# Minibinder variants against mitochondrial manganese superoxide dismutase

The target is mitochondrial manganese superoxide dismutase: MALRSLVTRKNLPSAFKAATGLGQLRGLQTFSLPDLPYDYGALEPAISGEIMQLHHQKHHQTYITNYNKALEQLNDAIEKGDSAAVVKLQSAIKFNGGGHVNHSIFWKNLAPVREGGGELPHGSLGWAIDADFGSLEKLIQLMNAEGAALQGSGWVWLALDKELKKLVVETTANQDPLVTKGPTLVPLLGIDVWEHAYYLQYKNVRPDYLKNIWKVMNWKYASEVYAKECPSS

The starting binder is: GEEEKEETERQKAFARGRFEFFAREYLRKKAEEGDNPDIDAIYVTAMTEYAVQFAALVLKDDAEGEQLERDLRILQEMRNFLENNR

This is the structural model for those sequences.
Amino acid sequence: MALRSLVTRKNLPSAFKAATGLGQLRGLQTFSLPDLPYDYGALEPAISGEIMQLHHQKHHQTYITNYNKALEQLNDAIEKGDSAAVVKLQSAIKFNGGGHVNHSIFWKNLAPVREGGGELPHGSLGWAIDADFGSLEKLIQLMNAEGAALQGSGWVWLALDKELKKLVVETTANQDPLVTKGPTLVPLLGIDVWEHAYYLQYKNVRPDYLKNIWKVMNWKYASEVYAKECPSS
Amino acid sequence: GEEEKEETERQKAFARGRFEFFAREYLRKKAEEGDNPDIDAIYVTAMTEYAVQFAALVLKDDAEGEQLERDLRILQEMRNFLENNR
């Protein structure tokens, strides 16, 4: 009798809170800004220190702050059985959660030149690039073309499709994480093409940003992810 | 109508299927790599998105009785997984 009353419509808000678990998941409510693995000026001249500081301390922090707030509001809406609020919060959770995920990856995709930024991929990732795109130069041309052509704000990705065991180039709109294109896609490198990533330095010339970012690309990190996710046939 | 109910059930099944996929991938990665904050962020965020989608569909659905009980049990399993494996 008590178990059946927990699942009736009149008990739905209380049973729903217990079932969803989001009201008690402290980790989801307390996402925090990760430290950069380098100083804000360390990617000069490819990316100015001013951009890096604003991009990390303001933009990424705002995605986290809004994500944590949306999760708290979700807990409240679930507790009250406010289905309209839950539906409304879906977009804020997706946008700000995606922003946090994408930027957490992005900082690791970059490295100062003195720490190996811009050094070419060798080993299995290098061979996969040659096999799947013909050459690193052709891959970079493709990613730059896709990034420059992307209308509005978004991201361009080099990804591993784990099911096909092939590298692909994908784009995502807004802050959609790569997994929204397919659950078998693993991000190796992402390039943020929102204007906040380049406008203070490159103004309206996104192609110049895309041309220069490869000078600080962390191919070592991308190669490590590839090796872990595609260890051998 | 019946078409709306069938579409809602398809959407619930999709959200559940995506949650379960990311849960399996997360467990595999934890076993292979141990603690990795980037992997936690990616997979926990994805699982949370699909749990929220499922929850929103349950709240909008006018199901009662056994259907509602099943839906709430599925949500409980999602919650337990997130709490036990974060």

All structures and binding outcomes here are computed predictions, not measurements.

## Helix 1 and target Pro183

Candidate 1 changes binder arginine 18 to phenylalanine and lysine 29 to tyrosine. For binding to the target, the pair is predicted to be detrimental. In the starting binder, Arg18 rests on target Pro183 and Lys29 forms a salt bridge with target Glu229. Both replacements remove a positive charge, but the variant cannot be placed reliably, so its contacts are unknown. The start remains the running best.

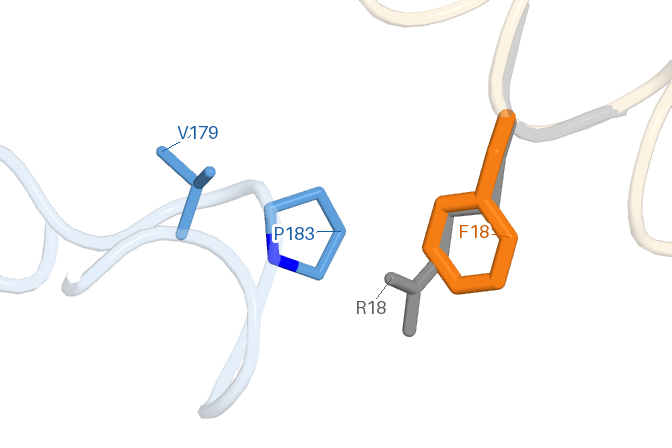
Arginine 18 (gray) to phenylalanine (orange), overlaid on the earlier pose, with target Val179 and Pro183 (blue). In every panel, a dashed line is a polar contact in that particular model; a bond that most other predictions lack is treated as absent in the text.

Candidate 2 changes only arginine 18 to tyrosine. We'd expect binding to be weaker than the running best's, so the replacement is dropped. Again no trustworthy pose emerges. A ring can stack well on proline in principle, yet both aromatic variants lose, suggesting that the site beside target Pro183 prefers arginine's flexibility or charge.

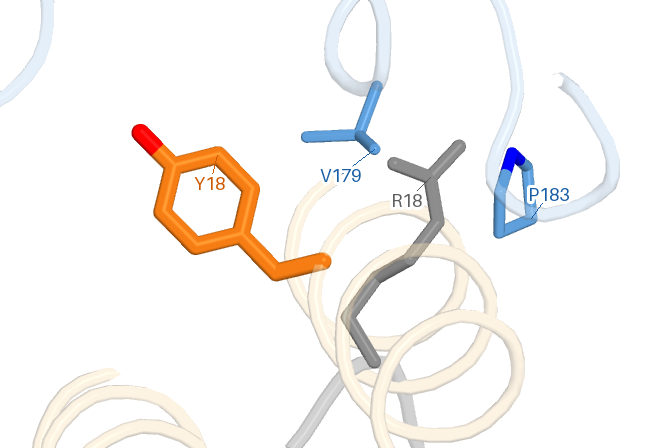
Arginine 18 to tyrosine, overlaid on the earlier pose, with target Val179 and Pro183.

## Helix 2 around target Val101

Candidate 3 changes aspartate 40 to glutamate and isoleucine 42 to methionine. As modelled, it engages the target far more strongly than the running best does, and both replacements carry forward. Binder residue 40 has no consistent contact before or after. Ile42 lies against target Ile105, whereas Met42 reaches target Val101, Val179 and Pro187. Binder Asn36 also gains a hydrogen bond to target Tyr221. Flexible methionine plausibly fits this hydrophobic patch well in this pose, though neither replacement is tested alone.

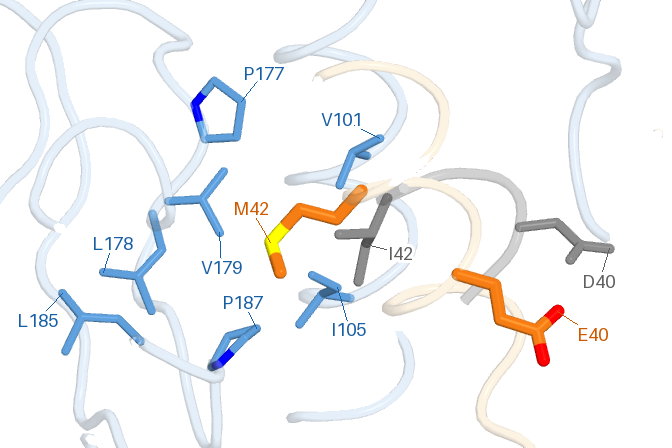
Isoleucine 42 to methionine and aspartate 40 to glutamate, with target residues including Val101, Ile105, Val179 and Pro187.

Candidate 4 changes asparagine 36 to aspartate, methionine 42 to isoleucine and glutamate 83 to arginine. Together they greatly decrease predicted affinity, and none is kept. Binder Asp36 loses the hydrogen bond to target Tyr221, and Ile42 only grazes target Val101 and Ile105. Binder residue 83 leaves target Gly27 and just brushes Gln24 and Leu25. Packing thins at several places, so the cause cannot be assigned to one replacement.

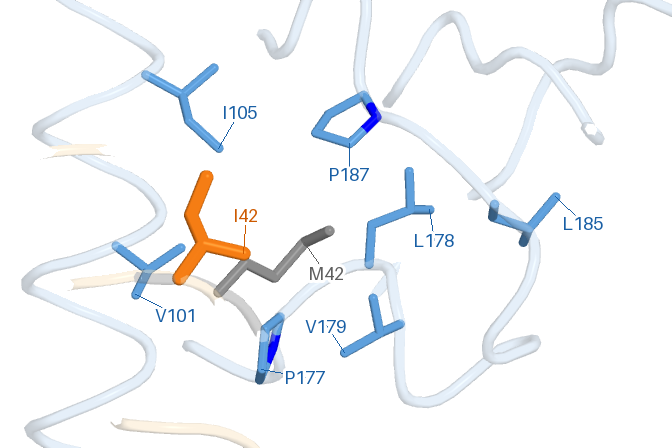
Methionine 42 to isoleucine, with target residues including Val101, Ile105, Val179 and Pro187.

Candidate 5 changes aspartate 38 to glutamine, alanine 41 to valine and aspartate 61 to glutamate. The binder is now predicted to bind much more loosely, and the running best stands. Previously, binder Asp38 pairs with target Lys108, Ala41 skims target Phe31 and Val101, and Asp61's backbone bonds to target Arg9. A lost charge or crowding by valine could be responsible, but there is no dependable pose to check.

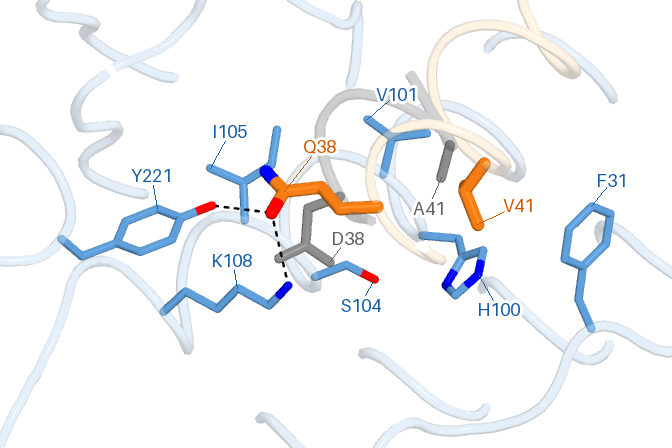
Aspartate 38 to glutamine and alanine 41 to valine, with target residues including Phe31, Val101, Ser104 and Lys108.

## Helices 2 and 3 and the target's N-terminal segment

Candidate 6 changes glutamate 49 to histidine and glutamate 69 to valine. Should both be made, recognition of the target is expected to deteriorate, so neither is kept. Binder His49 still touches target Lys94, but Val69 loses glutamate's contact with target Val7, and the binder docks differently. Valine may be too short here, although the changed pose makes a local explanation uncertain.

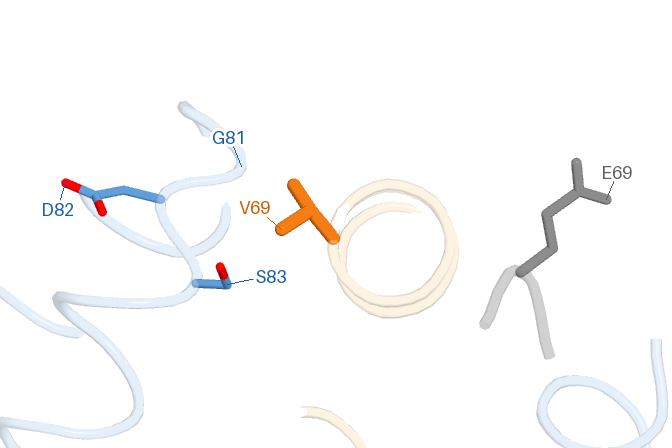
Glutamate 69 to valine, with the old binder overlaid on the new pose near target Gly81, Asp82 and Ser83.

Candidate 7 changes leucine 59 to histidine and leucine 68 to glutamine. For predicted binding, the pair is highly detrimental and is discarded. Binder Leu59 sits among target Leu12, Phe16, Ser83 and Val86, while His59 meets only Ser83 and Val87. Binder Leu68 covers target Val7, Arg9 and Leu12, while Gln68 finds no lasting partner. The pose shifts and backbone hydrogen bonds to target Arg9 break. Polar side chains probably suit this largely nonpolar surface poorly.

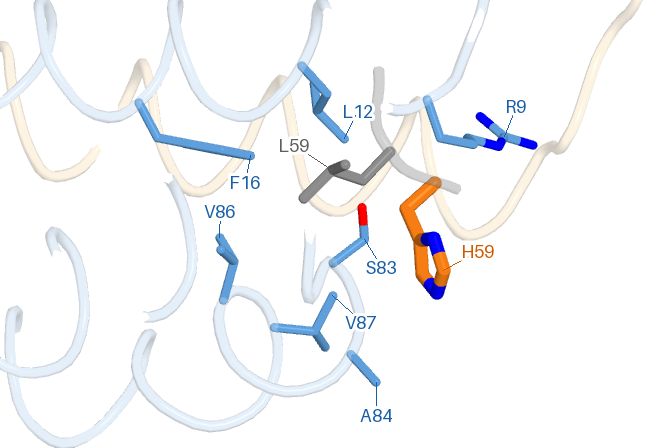
Leucine 59 to histidine, with target residues including Leu12, Phe16, Ser83, Val86 and Val87.

Candidate 8 changes asparagine 36 to aspartate, glutamate 64 to aspartate and arginine 79 to leucine. We'd expect binding on par with that of the running best, which stays. Binder Asp36 keeps the bond to target Tyr221 and adds a salt bridge to Lys108. Residue 64 trades packing against target Arg9 for a hydrogen bond to its backbone. Binder Leu79 gives up the bond to target Thr20 and leans on Leu25, while packing on target Phe16 is lost elsewhere. Gains and losses appear to cancel.

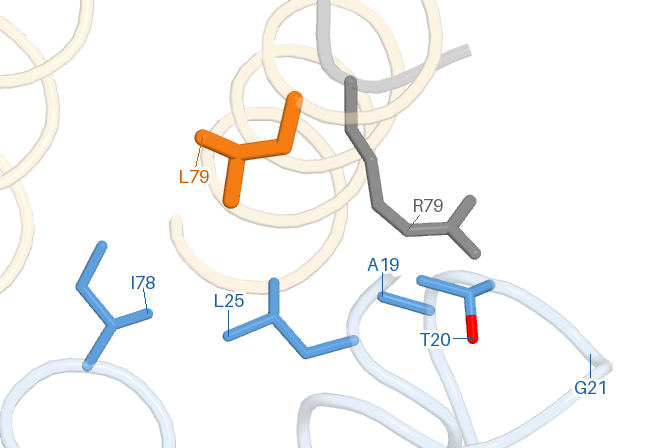
Arginine 79 to leucine, with target Ala19, Thr20, Gly21, Leu25 and Ile78.

Candidate 9 changes alanine 63 to aspartate and glutamate 69 to tyrosine. In the prediction it engages the target far less strongly than the running best does, and it is set aside. Binder Asp63 retains the backbone bond to target Arg9, and Tyr69 touches target Arg4 as well as Val7. These local contacts do not explain so large a drop, though binder Thr45 leaves target Phe31 and binder Arg79 loses its bond to target Thr20.

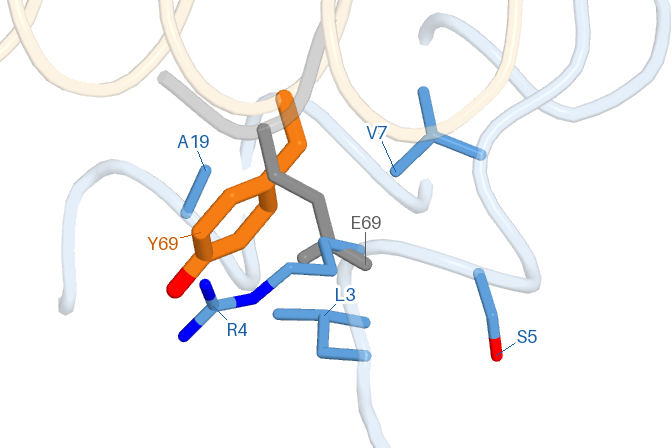
Glutamate 69 to tyrosine, with target residues including Arg4, Val7 and Ala19.

## The middle of helix 2 and the interface edges

Candidate 10 changes glutamate 49 to isoleucine. The replacement increases predicted affinity and joins the running best. Binder Ile49 keeps the contact with target Lys94 and adds Pro177. Glutamate makes no salt bridge with that lysine, so a nonpolar group may better match its hydrocarbon stem and the proline ring. The pose also shifts: binder Thr45 gains a hydrogen bond to target Tyr67 and binder Glu33 a salt bridge to target Lys228, while the bond to target Tyr221 is lost.

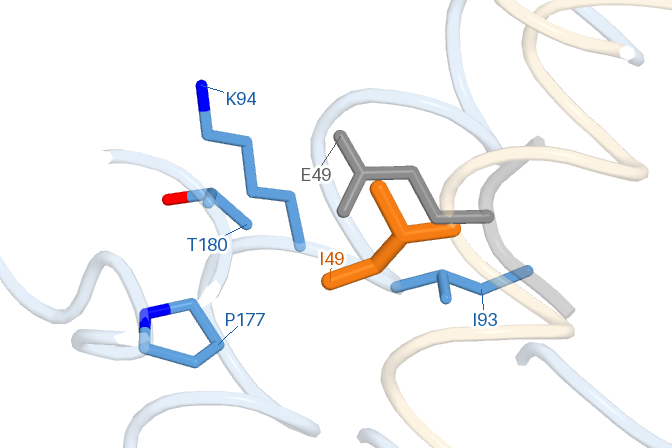
Glutamate 49 to isoleucine, with target Ile93, Lys94, Pro177 and Thr180.

Candidate 11 changes lysine 29 to isoleucine and aspartate 61 to glutamine. The binder is expected to bind much as before, and neither is adopted. Binder Ile29 loses the salt bridge to target Glu229 but also removes a positive charge near target Lys162, which may compensate. Binder Gln61 still bonds to target Arg9 through its backbone, an interaction that needs no acidic side chain.

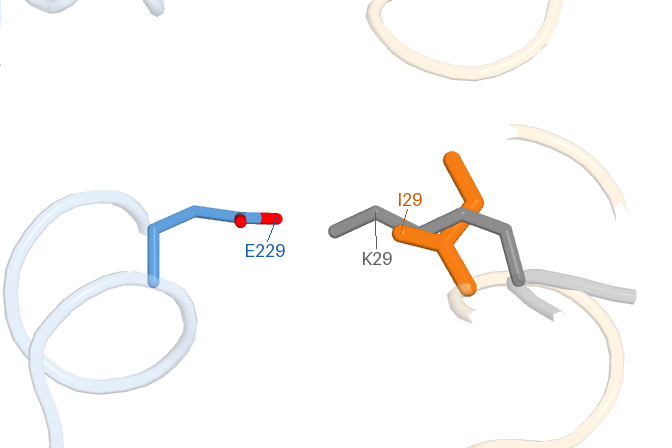
Lysine 29 to isoleucine, with target Glu229.

Candidate 12 changes glutamate 83 to tyrosine. With this replacement, modelled recognition continues essentially unaltered, so glutamate stays. Binder Glu83 touches target Leu25 and hydrogen-bonds to target Asn75 and the Arg26 backbone. Tyr83 instead lies against target Leu25 and Leu28, apparently an even exchange of polar bonds for nonpolar packing.

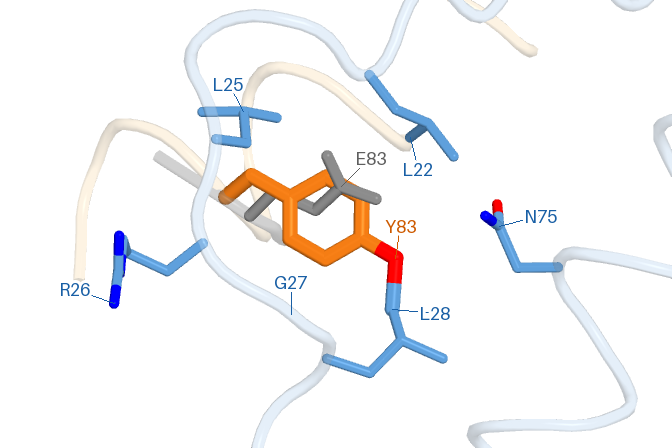
Glutamate 83 to tyrosine, with target residues including Leu25, Arg26, Leu28 and Asn75.

Candidate 13 changes glycine 65 to phenylalanine, glutamine 76 to tyrosine and arginine 86 to asparagine. The set is computed to be detrimental to binding and is dropped. Binder Gly65 bonds backbone to backbone with target Val7, Gln76 meets target Thr20 and Leu25, and Arg86 bonds to target Gln29. None of the new residues holds a contact, and the shifted pose loses backbone bonds to target Arg9. The loop may need glycine's flexibility, but that effect is not isolated.

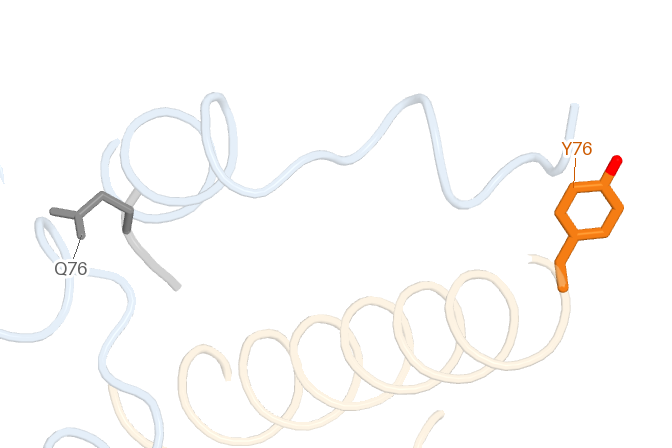
Glutamine 76 to tyrosine, with the old binder overlaid on the new pose and no target residue near enough to draw.

## The target-facing sides of helices 2 and 3

Candidate 14 changes aspartate 38 to valine, methionine 42 to isoleucine and threonine 48 to tyrosine. We'd expect binding to be stronger than the running best's, and all three carry forward. Binder Val38 touches target Lys108 without the former salt bridge. Residue 42 moves from target Val101 and Pro187 to Ile105, while binder Ala41 settles onto Val101. Where Thr48 meets target Ile93, Tyr48 reaches target Gln29 and Leu71. The larger ring may supply useful packing, but the gain belongs to the combination.

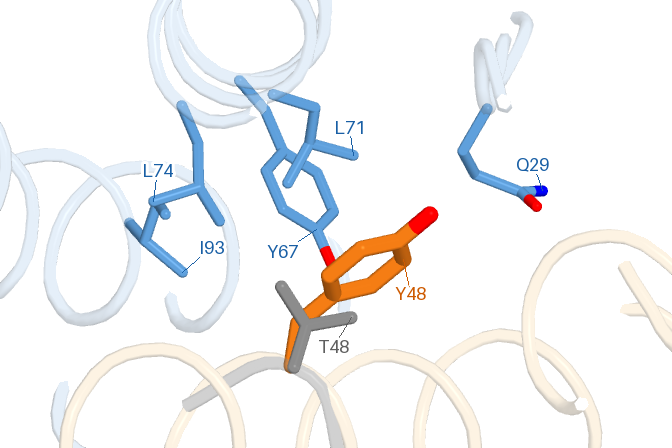
Threonine 48 to tyrosine, with target Gln29, Tyr67, Leu71, Leu74 and Ile93.

Candidate 15 changes valine 52 to alanine. This does not appreciably alter predicted affinity, and valine stays. Binder Ala52 still meets target Leu74 and Gln90 but no longer reaches Ile93, suggesting that valine's extra bulk contributes little.

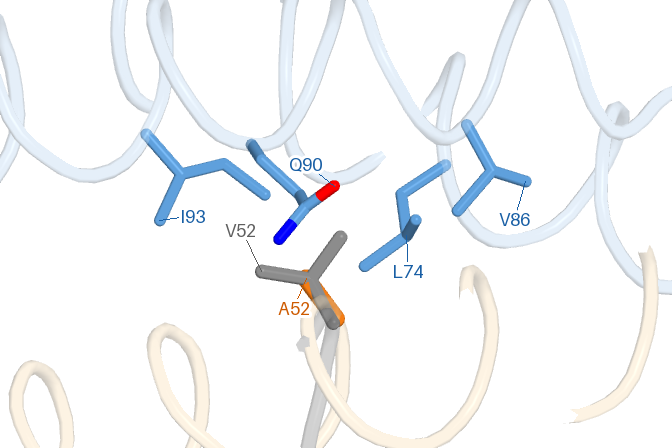
Valine 52 to alanine, with target Leu74, Val86, Gln90 and Ile93.

Candidate 16 changes arginine 73 to tyrosine. The binder is predicted to bind about as before, and arginine stays. Binder Tyr73 loses the hydrogen bond to the backbone of target Ala19 and only brushes Arg4. New packing of binder Ala56 on target Val87 and binder Leu75 on target Phe16 may offset the loss.

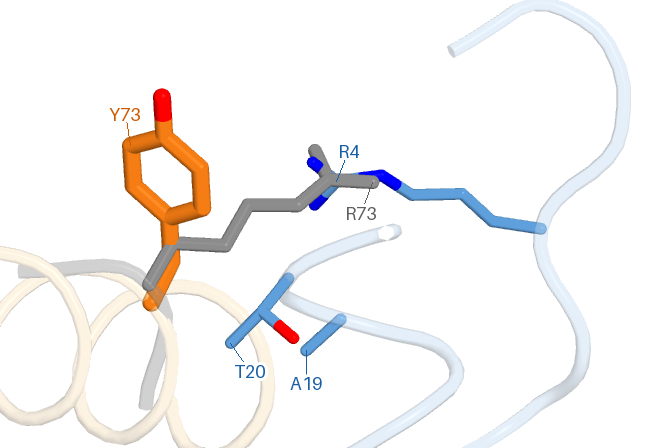
Arginine 73 to tyrosine, with target Arg4, Ala19 and Thr20.

## The whole interface

The overall best is candidate 14, predicted to bind far better than the start. It carries Val38, Glu40, Tyr48 and Ile49, with position 42 back at isoleucine.

Its sequence is: GEEEKEETERQKAFARGRFEFFAREYLRKKAEEGDNPVIEAIYVTAMYIYAVQFAALVLKDDAEGEQLERDLRILQEMRNFLENNR

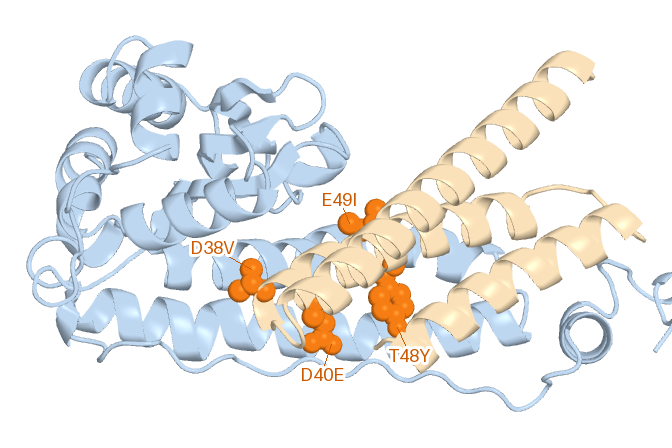
The final complex, with the target pale blue, the binder pale orange and side chains that differ from the start as orange spheres.

The predictions favor a largely nonpolar face on binder helix 2. The clearest evidence is for isoleucine at 49, against target Lys94 and Pro177. Tyrosine at 48, valine at 38 and glutamate at 40 are supported only in combination. Position 42 packs with either methionine or isoleucine, and the preference seems to depend on its surroundings.

They also favor keeping binder Arg18 beside target Pro183, the leucines at 59 and 68, and a loop with Gly65 whose backbone bonds to target Val7 and Arg9. Binder Glu69, which ends up paired with target Arg4, appears worth keeping, although it is never replaced alone. Binder positions 52, 73 and 83 tolerate their single replacements. The changes to avoid are an aromatic ring at 18 and, on the evidence of combined replacements, polar side chains at 59 and 68 or bulk at 65.